# Designing a minibinder for an Actinomycetota cyclic nucleotide-binding domain-containing protein

Target sequence: MTTQIGLFRNARHVRDLAPGEVLFTVGDHGDAMFSVLEGSISLLDGDRLVEAVGPGGIIGELVLVEPGPRSLHAVATAPTRVAVVGEQEFHFLVQEHPSFALSVMKVMAERLRRNDATARGATPPASA

Starting binder sequence: QSRIYIFFFKNFKDFLRAYRQGVSREEIKEIFRRKAGLDDEKSEAEKRIFDEVFEEVWEYLRQ

Predicted structure:
Amino acid sequence: MTTQIGLFRNARHVRDLAPGEVLFTVGDHGDAMFSVLEGSISLLDGDRLVEAVGPGGIIGELVLVEPGPRSLHAVATAPTRVAVVGEQEFHFLVQEHPSFALSVMKVMAERLRRNDATARGATPPASA
Amino acid sequence: QSRIYIFFFKNFKDFLRAYRQGVSREEIKEIFRRKAGLDDEKSEAEKRIFDEVFEEVWEYLRQ
Repeated sequence: MTTQIGLFRNARHVRDLAPGEVLFTVGDHGDAMFSVLEGSISLLDGDRLVEAVGPGGIIGELVLVEPGPRSLHAVATAPTRVAVVGEQEFHFLVQEHPSFALSVMKVMAERLRRNDATARGATPPASA
Repeated sequence: QSRIYIFFFKNFKDFLRAYRQGVSREEIKEIFRRKAGLDDEKSEAEKRIFDEVFEEVWEYLRQ
């Protein structure tokens, strides 16, 4: 999943993470999404790698639809920098770049479709 | 313009749910046009933007 990284080159709300540092964990209250500017964030369900997100990718977008608990762990696997995008910043970005909303919706759809395929048990004969 | 894009973003989970339940394209479009406040008397500019964003979202999901 990729978002155009140039939208955030002058971002003022930035967070740096060392390898192994947790961006958020399951159950944390979230009201912002993040865009990876440098490095890599792994999204984990327990010990299972769901997705590795590199530069241009976004993380935690569902809480911008409806704030609430995080459903995955997000951990840096390299020196990482992320832009922090709360609701007001998201609205500002969409005002300046309307297609940004479409790109985030596409990420949401891909993740939801992927989760449905996994949950509906495209299960091999040996249980998944 | 951004109002319509924000509308689709905020309502995307409901849109996707209806899509997955097999609700027809035309019915989904009408439901969400009403939800966006774009019934019969809205400006053509907003209706056009709505239709364009709807088509992009629909085509992406249908791929």

All structures and binding effects here are computational predictions, with no experimental measurements behind them.

## The binder's aromatic side chains

Q: Does predicted binding survive F12L+Q63Y intact?

A: No, it weakens. In helix 1 of the binder, Phe12 lies against target Met105, Met108 and Ala109, whereas the smaller leucine touches Met108 and Leu112. At the binder's tip, Tyr63 adds a backbone hydrogen bond to target Arg113. Meanwhile binder Phe9 shifts, and binder Lys10 loses its salt bridge to target Glu87 and its hydrogen bond to the backbone of target Leu64. Losing the ring may unsettle the helix, though either replacement could contribute.

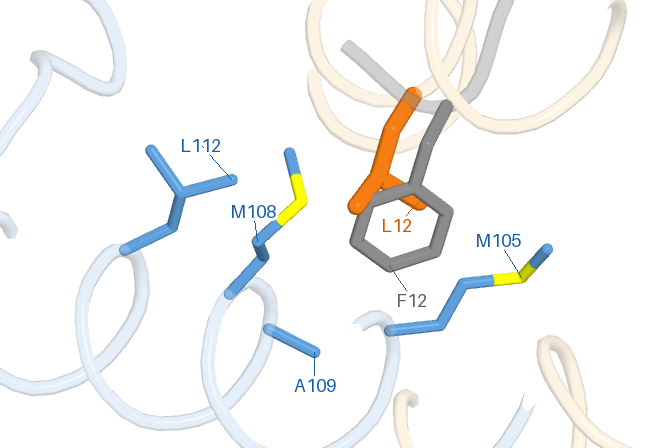
F12L near target Met105, Met108, Ala109 and Leu112, with the old side chain in gray, the new one in orange and target residues in blue. The close-ups each come from a single predicted structure, whose polar contacts are dashed; the description keeps to bonds found in a majority of the models.

Q: If we make Y5E+F9W, do we lose predicted affinity?

A: Yes, it falls sharply. In helix 1, binder Tyr5 rests on target Pro98, Ala101 and Leu102, while binder Phe9 sits in a hydrophobic pocket of target Leu64, Val65, Phe90, Val104 and Met108. The mutant has no reliable modelled placement, so its contacts are unknown. A charge on an oily patch and an oversized ring in the pocket are both plausible causes.

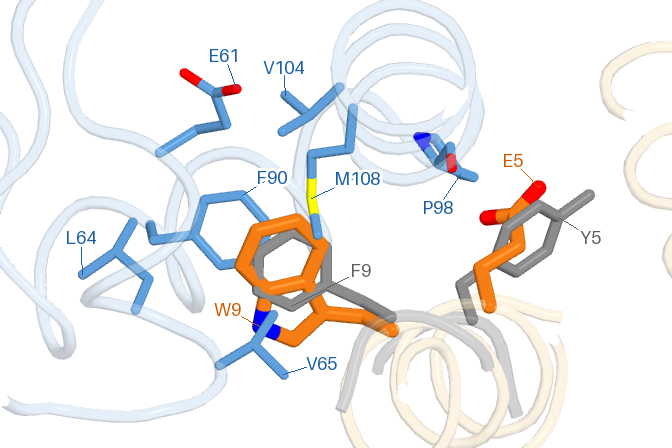
Y5E+F9W with target Glu61, Leu64, Val65, Phe90, Pro98, Val104 and Met108.

Q: Is Y60D predicted to bind better or worse than the best design so far?

A: Neither; binding looks about equal. In helix 3, binder Tyr60 leans on target Lys106 and hydrogen-bonds to that residue's backbone and to target Glu110. Aspartate gives up those bonds but still touches Lys106, and its backbone bonds to target Arg113. Binder Lys13 also gains a salt bridge to target Glu66. The gains may offset the losses, and the starting design stays in place.

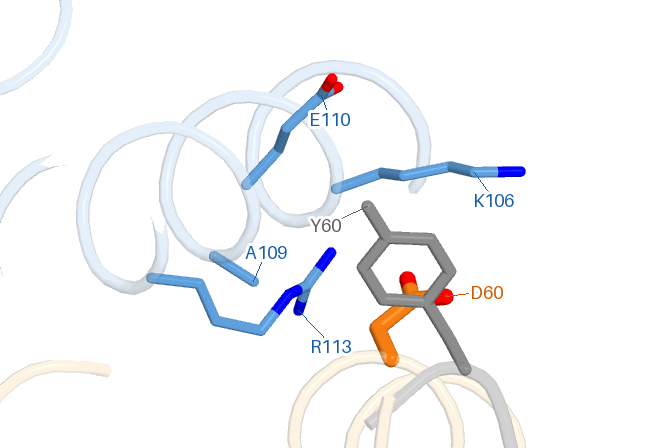
Y60D beside target Lys106, Ala109, Glu110 and Arg113.

Q: Does the F9E mutant lose predicted affinity for the target?

A: Yes, a great deal. Binder Phe9 normally nestles among the target's nonpolar side chains, and with glutamate there the complex cannot be modelled with confidence. Burying a carboxylate means stripping away its water, and this pocket probably offers little in return.

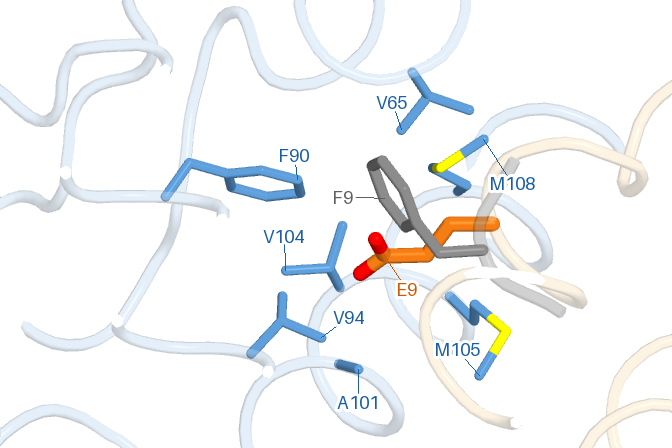
F9E amid target Val65, Phe90, Val94, Ala101, Val104, Met105 and Met108.

Q: Does modelled binding come through F9I intact?

A: No, it weakens. Binder Ile9 keeps target Phe90 and picks up Ala101 and Met105, but loses the ring's contacts with Leu64, Val65, Val104 and Met108. Being hydrophobic is apparently not enough: a short, branched side chain seems unable to span the pocket.

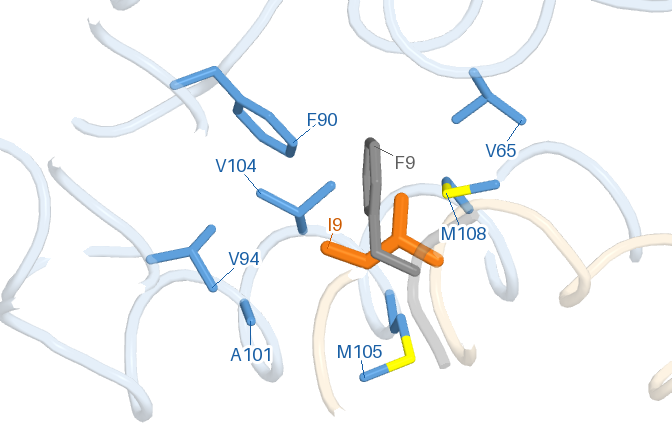
F9I amid target Val65, Phe90, Val94, Ala101, Val104, Met105 and Met108.

## The binder's N-terminal end and the patch around target Pro98

Q: If we make Q1M+Y5L, is affinity expected to drop?

A: Yes, it drops. Binder Met1 settles onto target Pro98, which glutamine only grazed, and binder Leu5 keeps the tyrosine's partners while adding target Val94. However, binder Ser2 loses Val94, and binder Tyr60 loses its bond to the backbone of target Lys106. Extra hydrophobic contact does not guarantee a better design, and the effects of these two replacements cannot be separated.

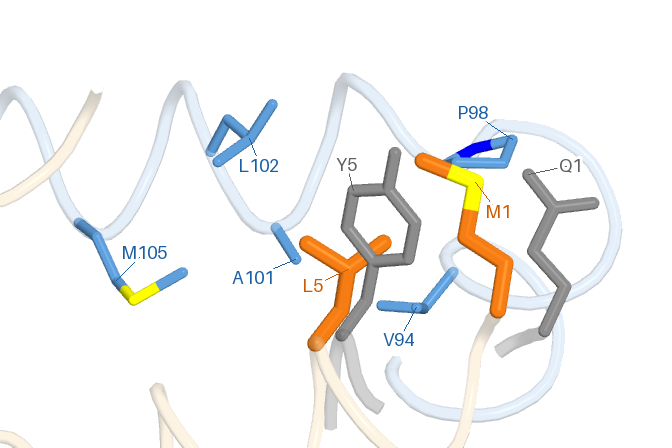
Q1M+Y5L near target Val94, Pro98, Ala101, Leu102 and Met105.

Q: Does Y5H leave predicted binding better or worse than in the best design so far?

A: Better. Binder His5 stays against target Pro98 and Leu102 but no longer reaches Ala101. Elsewhere, binder Lys13 gains contact with target Val65 and a salt bridge to Glu66, while binder Tyr60 meets target Leu102 and gives up its bond to the Lys106 backbone. A smaller ring may let the whole binder seat more comfortably. Y5H is carried forward in the best design so far.

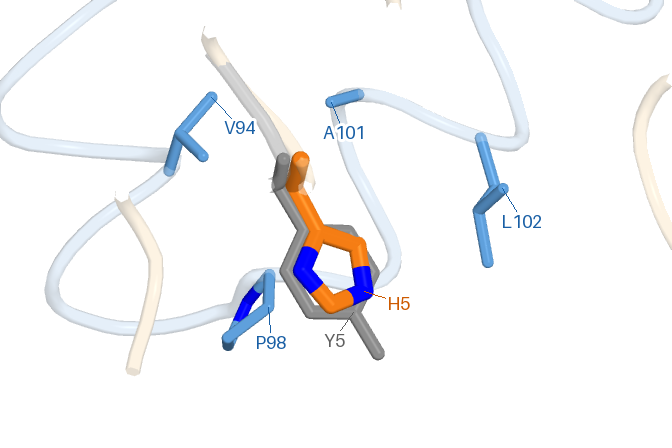
Y5H beside target Val94, Pro98, Ala101 and Leu102.

Q: Does the H5L+Q63E mutant lose affinity in the prediction?

A: Yes, affinity is lost. Binder Leu5 adds target Val94 and Ala101 to the histidine's contacts, but binder Tyr60 comes away from target Leu102. At the binder's tip, Glu63 only brushes target Arg113, as glutamine did. Both mutants with leucine at position 5 fare worse, which hints that it fits poorly, although each carries a second replacement.

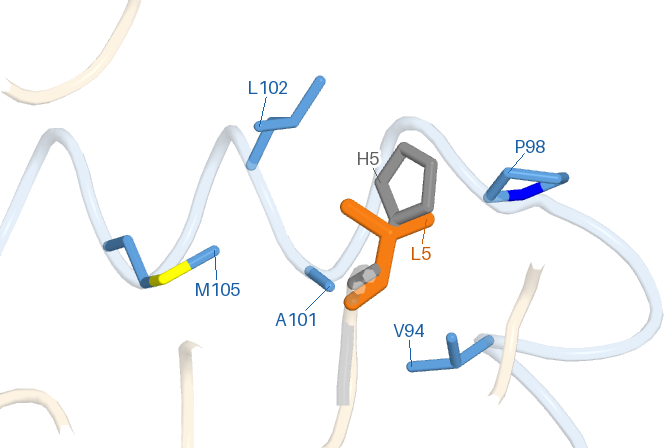
H5L near target Val94, Pro98, Ala101, Leu102 and Met105.

## Along helix 1 and across to helix 3

Q: Does computed binding survive F12V intact?

A: No, it weakens. Binder Val12 still touches target Met105 and Met108 but falls short of Ala109, and neighbouring binder Lys13 loses target Val65. Valine covers less surface than phenylalanine and is less suited to a helix, either of which could explain the decline.

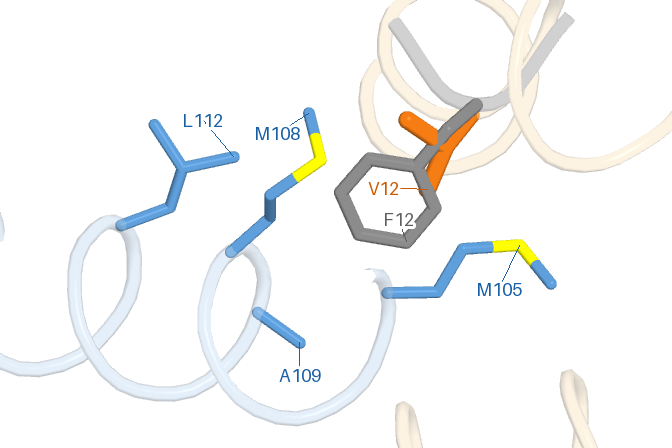
F12V facing target Met105, Met108, Ala109 and Leu112.

Q: If we make H5E+R20H, do we lose predicted affinity?

A: Yes, heavily. Binder His5 normally covers target Pro98 and Leu102, and binder Arg20, farther along helix 1, forms a salt bridge with target Asp116. The mutant yields no trustworthy bound arrangement. Glutamate is a poor match for a nonpolar patch, and histidine is shorter than arginine and usually uncharged, so both ends of the helix may suffer.

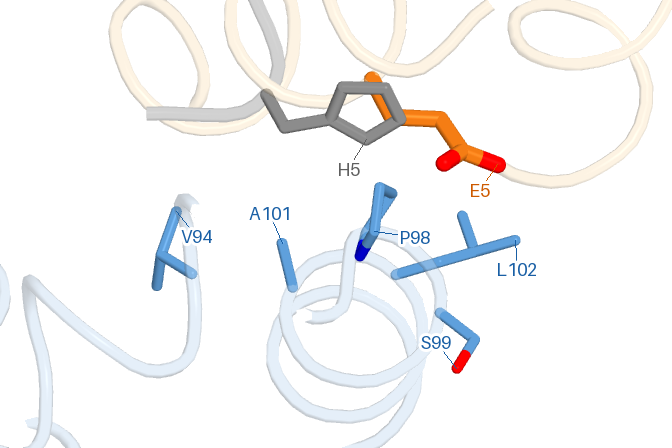
H5E near target Val94, Pro98, Ser99, Ala101 and Leu102.

Q: Is F12H expected to bind better or worse than the best design so far?

A: Much worse. With histidine in place of binder Phe12, the model cannot settle on a convincing complex. A ring alone is evidently insufficient here. The surface formed by target Met105, Met108 and Ala109 probably leaves histidine's polar nitrogens without good partners.

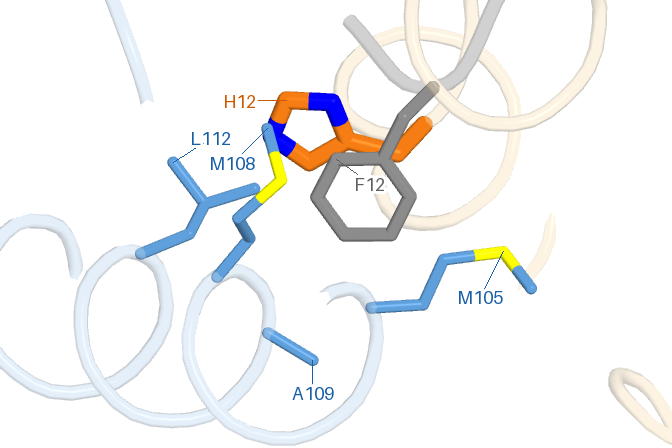
F12H facing target Met105, Met108, Ala109 and Leu112.

Q: Does the K10E+Y60H mutant lose modelled affinity for the target?

A: Yes, the loss is large. Binder Lys10 pairs with target Glu87, whereas glutamate breaks that salt bridge and only skims target Val65 and His91. Binder His60 keeps target Lys106 but loses the Leu102 contact and the backbone bond to Arg113 that Tyr60 makes in this design. Reversing the charge near Glu87 is a natural suspect, but neither replacement is tested alone.

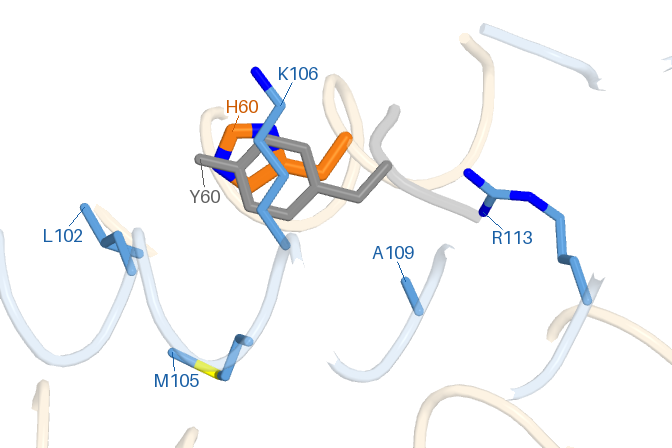
Y60H beside target Leu102, Met105, Lys106, Ala109 and Arg113.

Q: Does predicted binding remain intact with Y60E?

A: No, it weakens. Binder Glu60 retains target Lys106 and the backbone bond to Arg113, but loses Leu102. The similar Y60D was about neutral in the starting design, where Tyr60 had no Leu102 contact to lose. The ring may therefore matter more once His5 is present, though aspartate and glutamate could also simply fit differently.

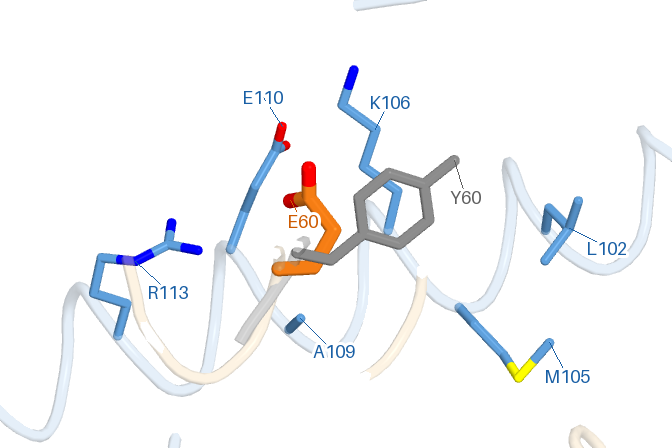
Y60E beside target Leu102, Met105, Lys106, Ala109, Glu110 and Arg113.

## The binder's loops and the surface around target Val65

Q: If we make S2G+G37P, does computed affinity fall?

A: No, it rises. Binder Ser2, just before helix 1, lies against target Val94 and Gln95, while glycine only grazes Val94 and Pro98. Binder position 37 is in a loop and makes no lasting target contact as either glycine or proline. The contacts do not explain the gain. Proline might stiffen the loop, or glycine might relax the N-terminus, and both are carried forward together.

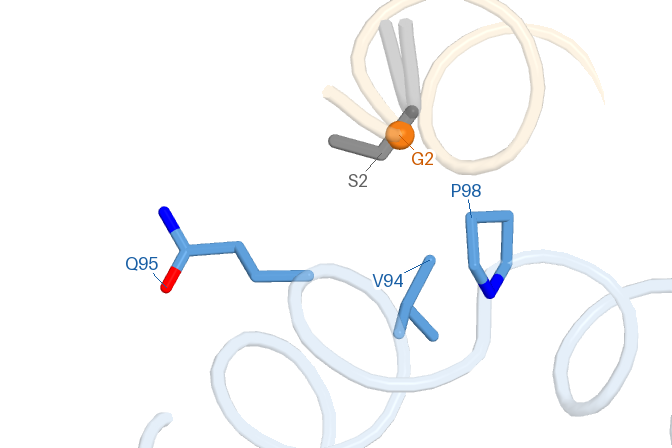
S2G near target Val94, Gln95 and Pro98.

Q: Does K13L make predicted binding better or worse than in the best design so far?

A: Better. In this design, binder Lys13 in helix 1 touches target Val65 without a steady salt bridge to Glu66, and leucine keeps the same partner. A nonpolar, helix-friendly side chain probably suits the valine better than a flexible, charged one. K13L joins the best design so far.

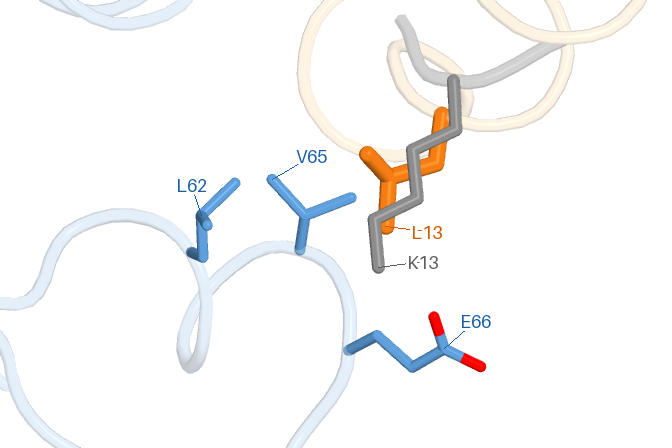
K13L beside target Leu62, Val65 and Glu66.

Q: Does the F9L+K47Q mutant lose predicted affinity?

A: Yes, by a wide margin. Binder Leu9 keeps target Phe90, Val104 and Met105 and adds Ala101, but loses Leu64, Val65 and Met108. Binder Ile6 also leaves target His91, and binder Lys10 loses its bonds to target Glu87 and the Leu64 backbone. Binder position 47, in helix 3, has no stable target contact before or after. The resemblance to F9I points toward the missing ring, though K47Q may contribute.

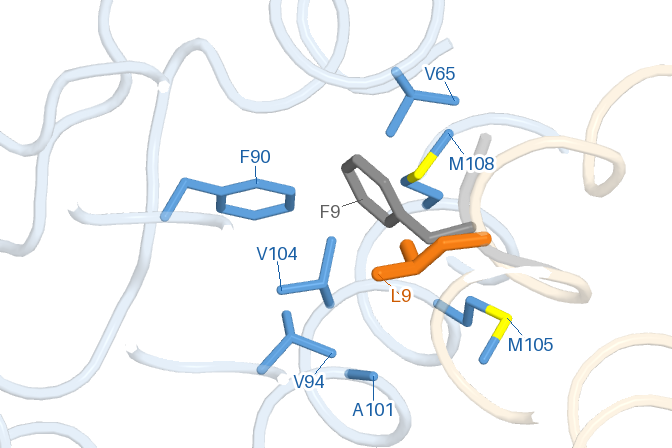
F9L amid target Val65, Phe90, Val94, Ala101, Val104, Met105 and Met108.

## The assembled complex

The best design overall carries S2G+Y5H+K13L+G37P. It is predicted to bind far better than the starting design, and its interface is modelled with confidence.

Final binder sequence: QGRIHIFFFKNFLDFLRAYRQGVSREEIKEIFRRKAPLDDEKSEAEKRIFDEVFEEVWEYLRQ

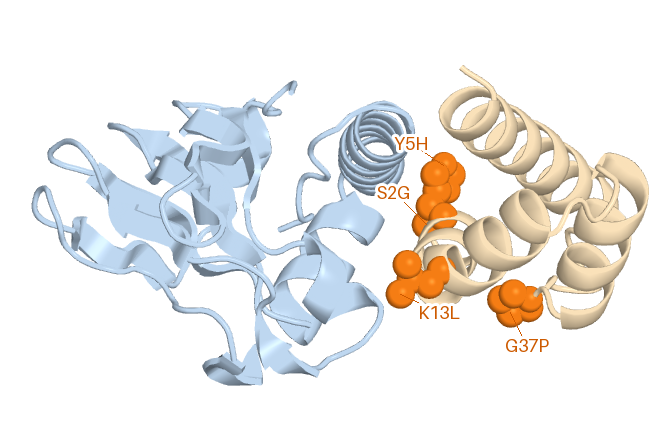
The whole final complex, with the target in pale blue, the binder in pale orange and side chains that differ from the start as orange spheres.

## What this target wants from a binder

The predictions favor a hydrophobic face on binder helix 1, centred on two phenylalanines. Phe9 fills the pocket around target Leu64, Val65, Phe90, Val104 and Met108, and Phe12 covers target Met105, Met108 and Ala109. Binder Ile6, Phe8 and Leu16 extend this face, though none is varied here.

Around that core, the predictions favor histidine's compact ring at binder position 5, against target Pro98 and Leu102, and leucine at position 13, against target Val65. Positive side chains at binder positions 10 and 20 pair with target Glu87 and Asp116, and appear worth keeping, although each is changed only alongside another replacement. In helix 3, binder Tyr60 is favored where it can reach target Leu102 as well as Lys106. Binder Gly2 and Pro37 are supported only as a pair.

The predictions argue against smaller aliphatic or polar side chains at binder positions 9 and 12. With less certainty, because they come only in combinations, they also disfavor tryptophan at position 9, leucine or glutamate at position 5, and a negative charge at position 10.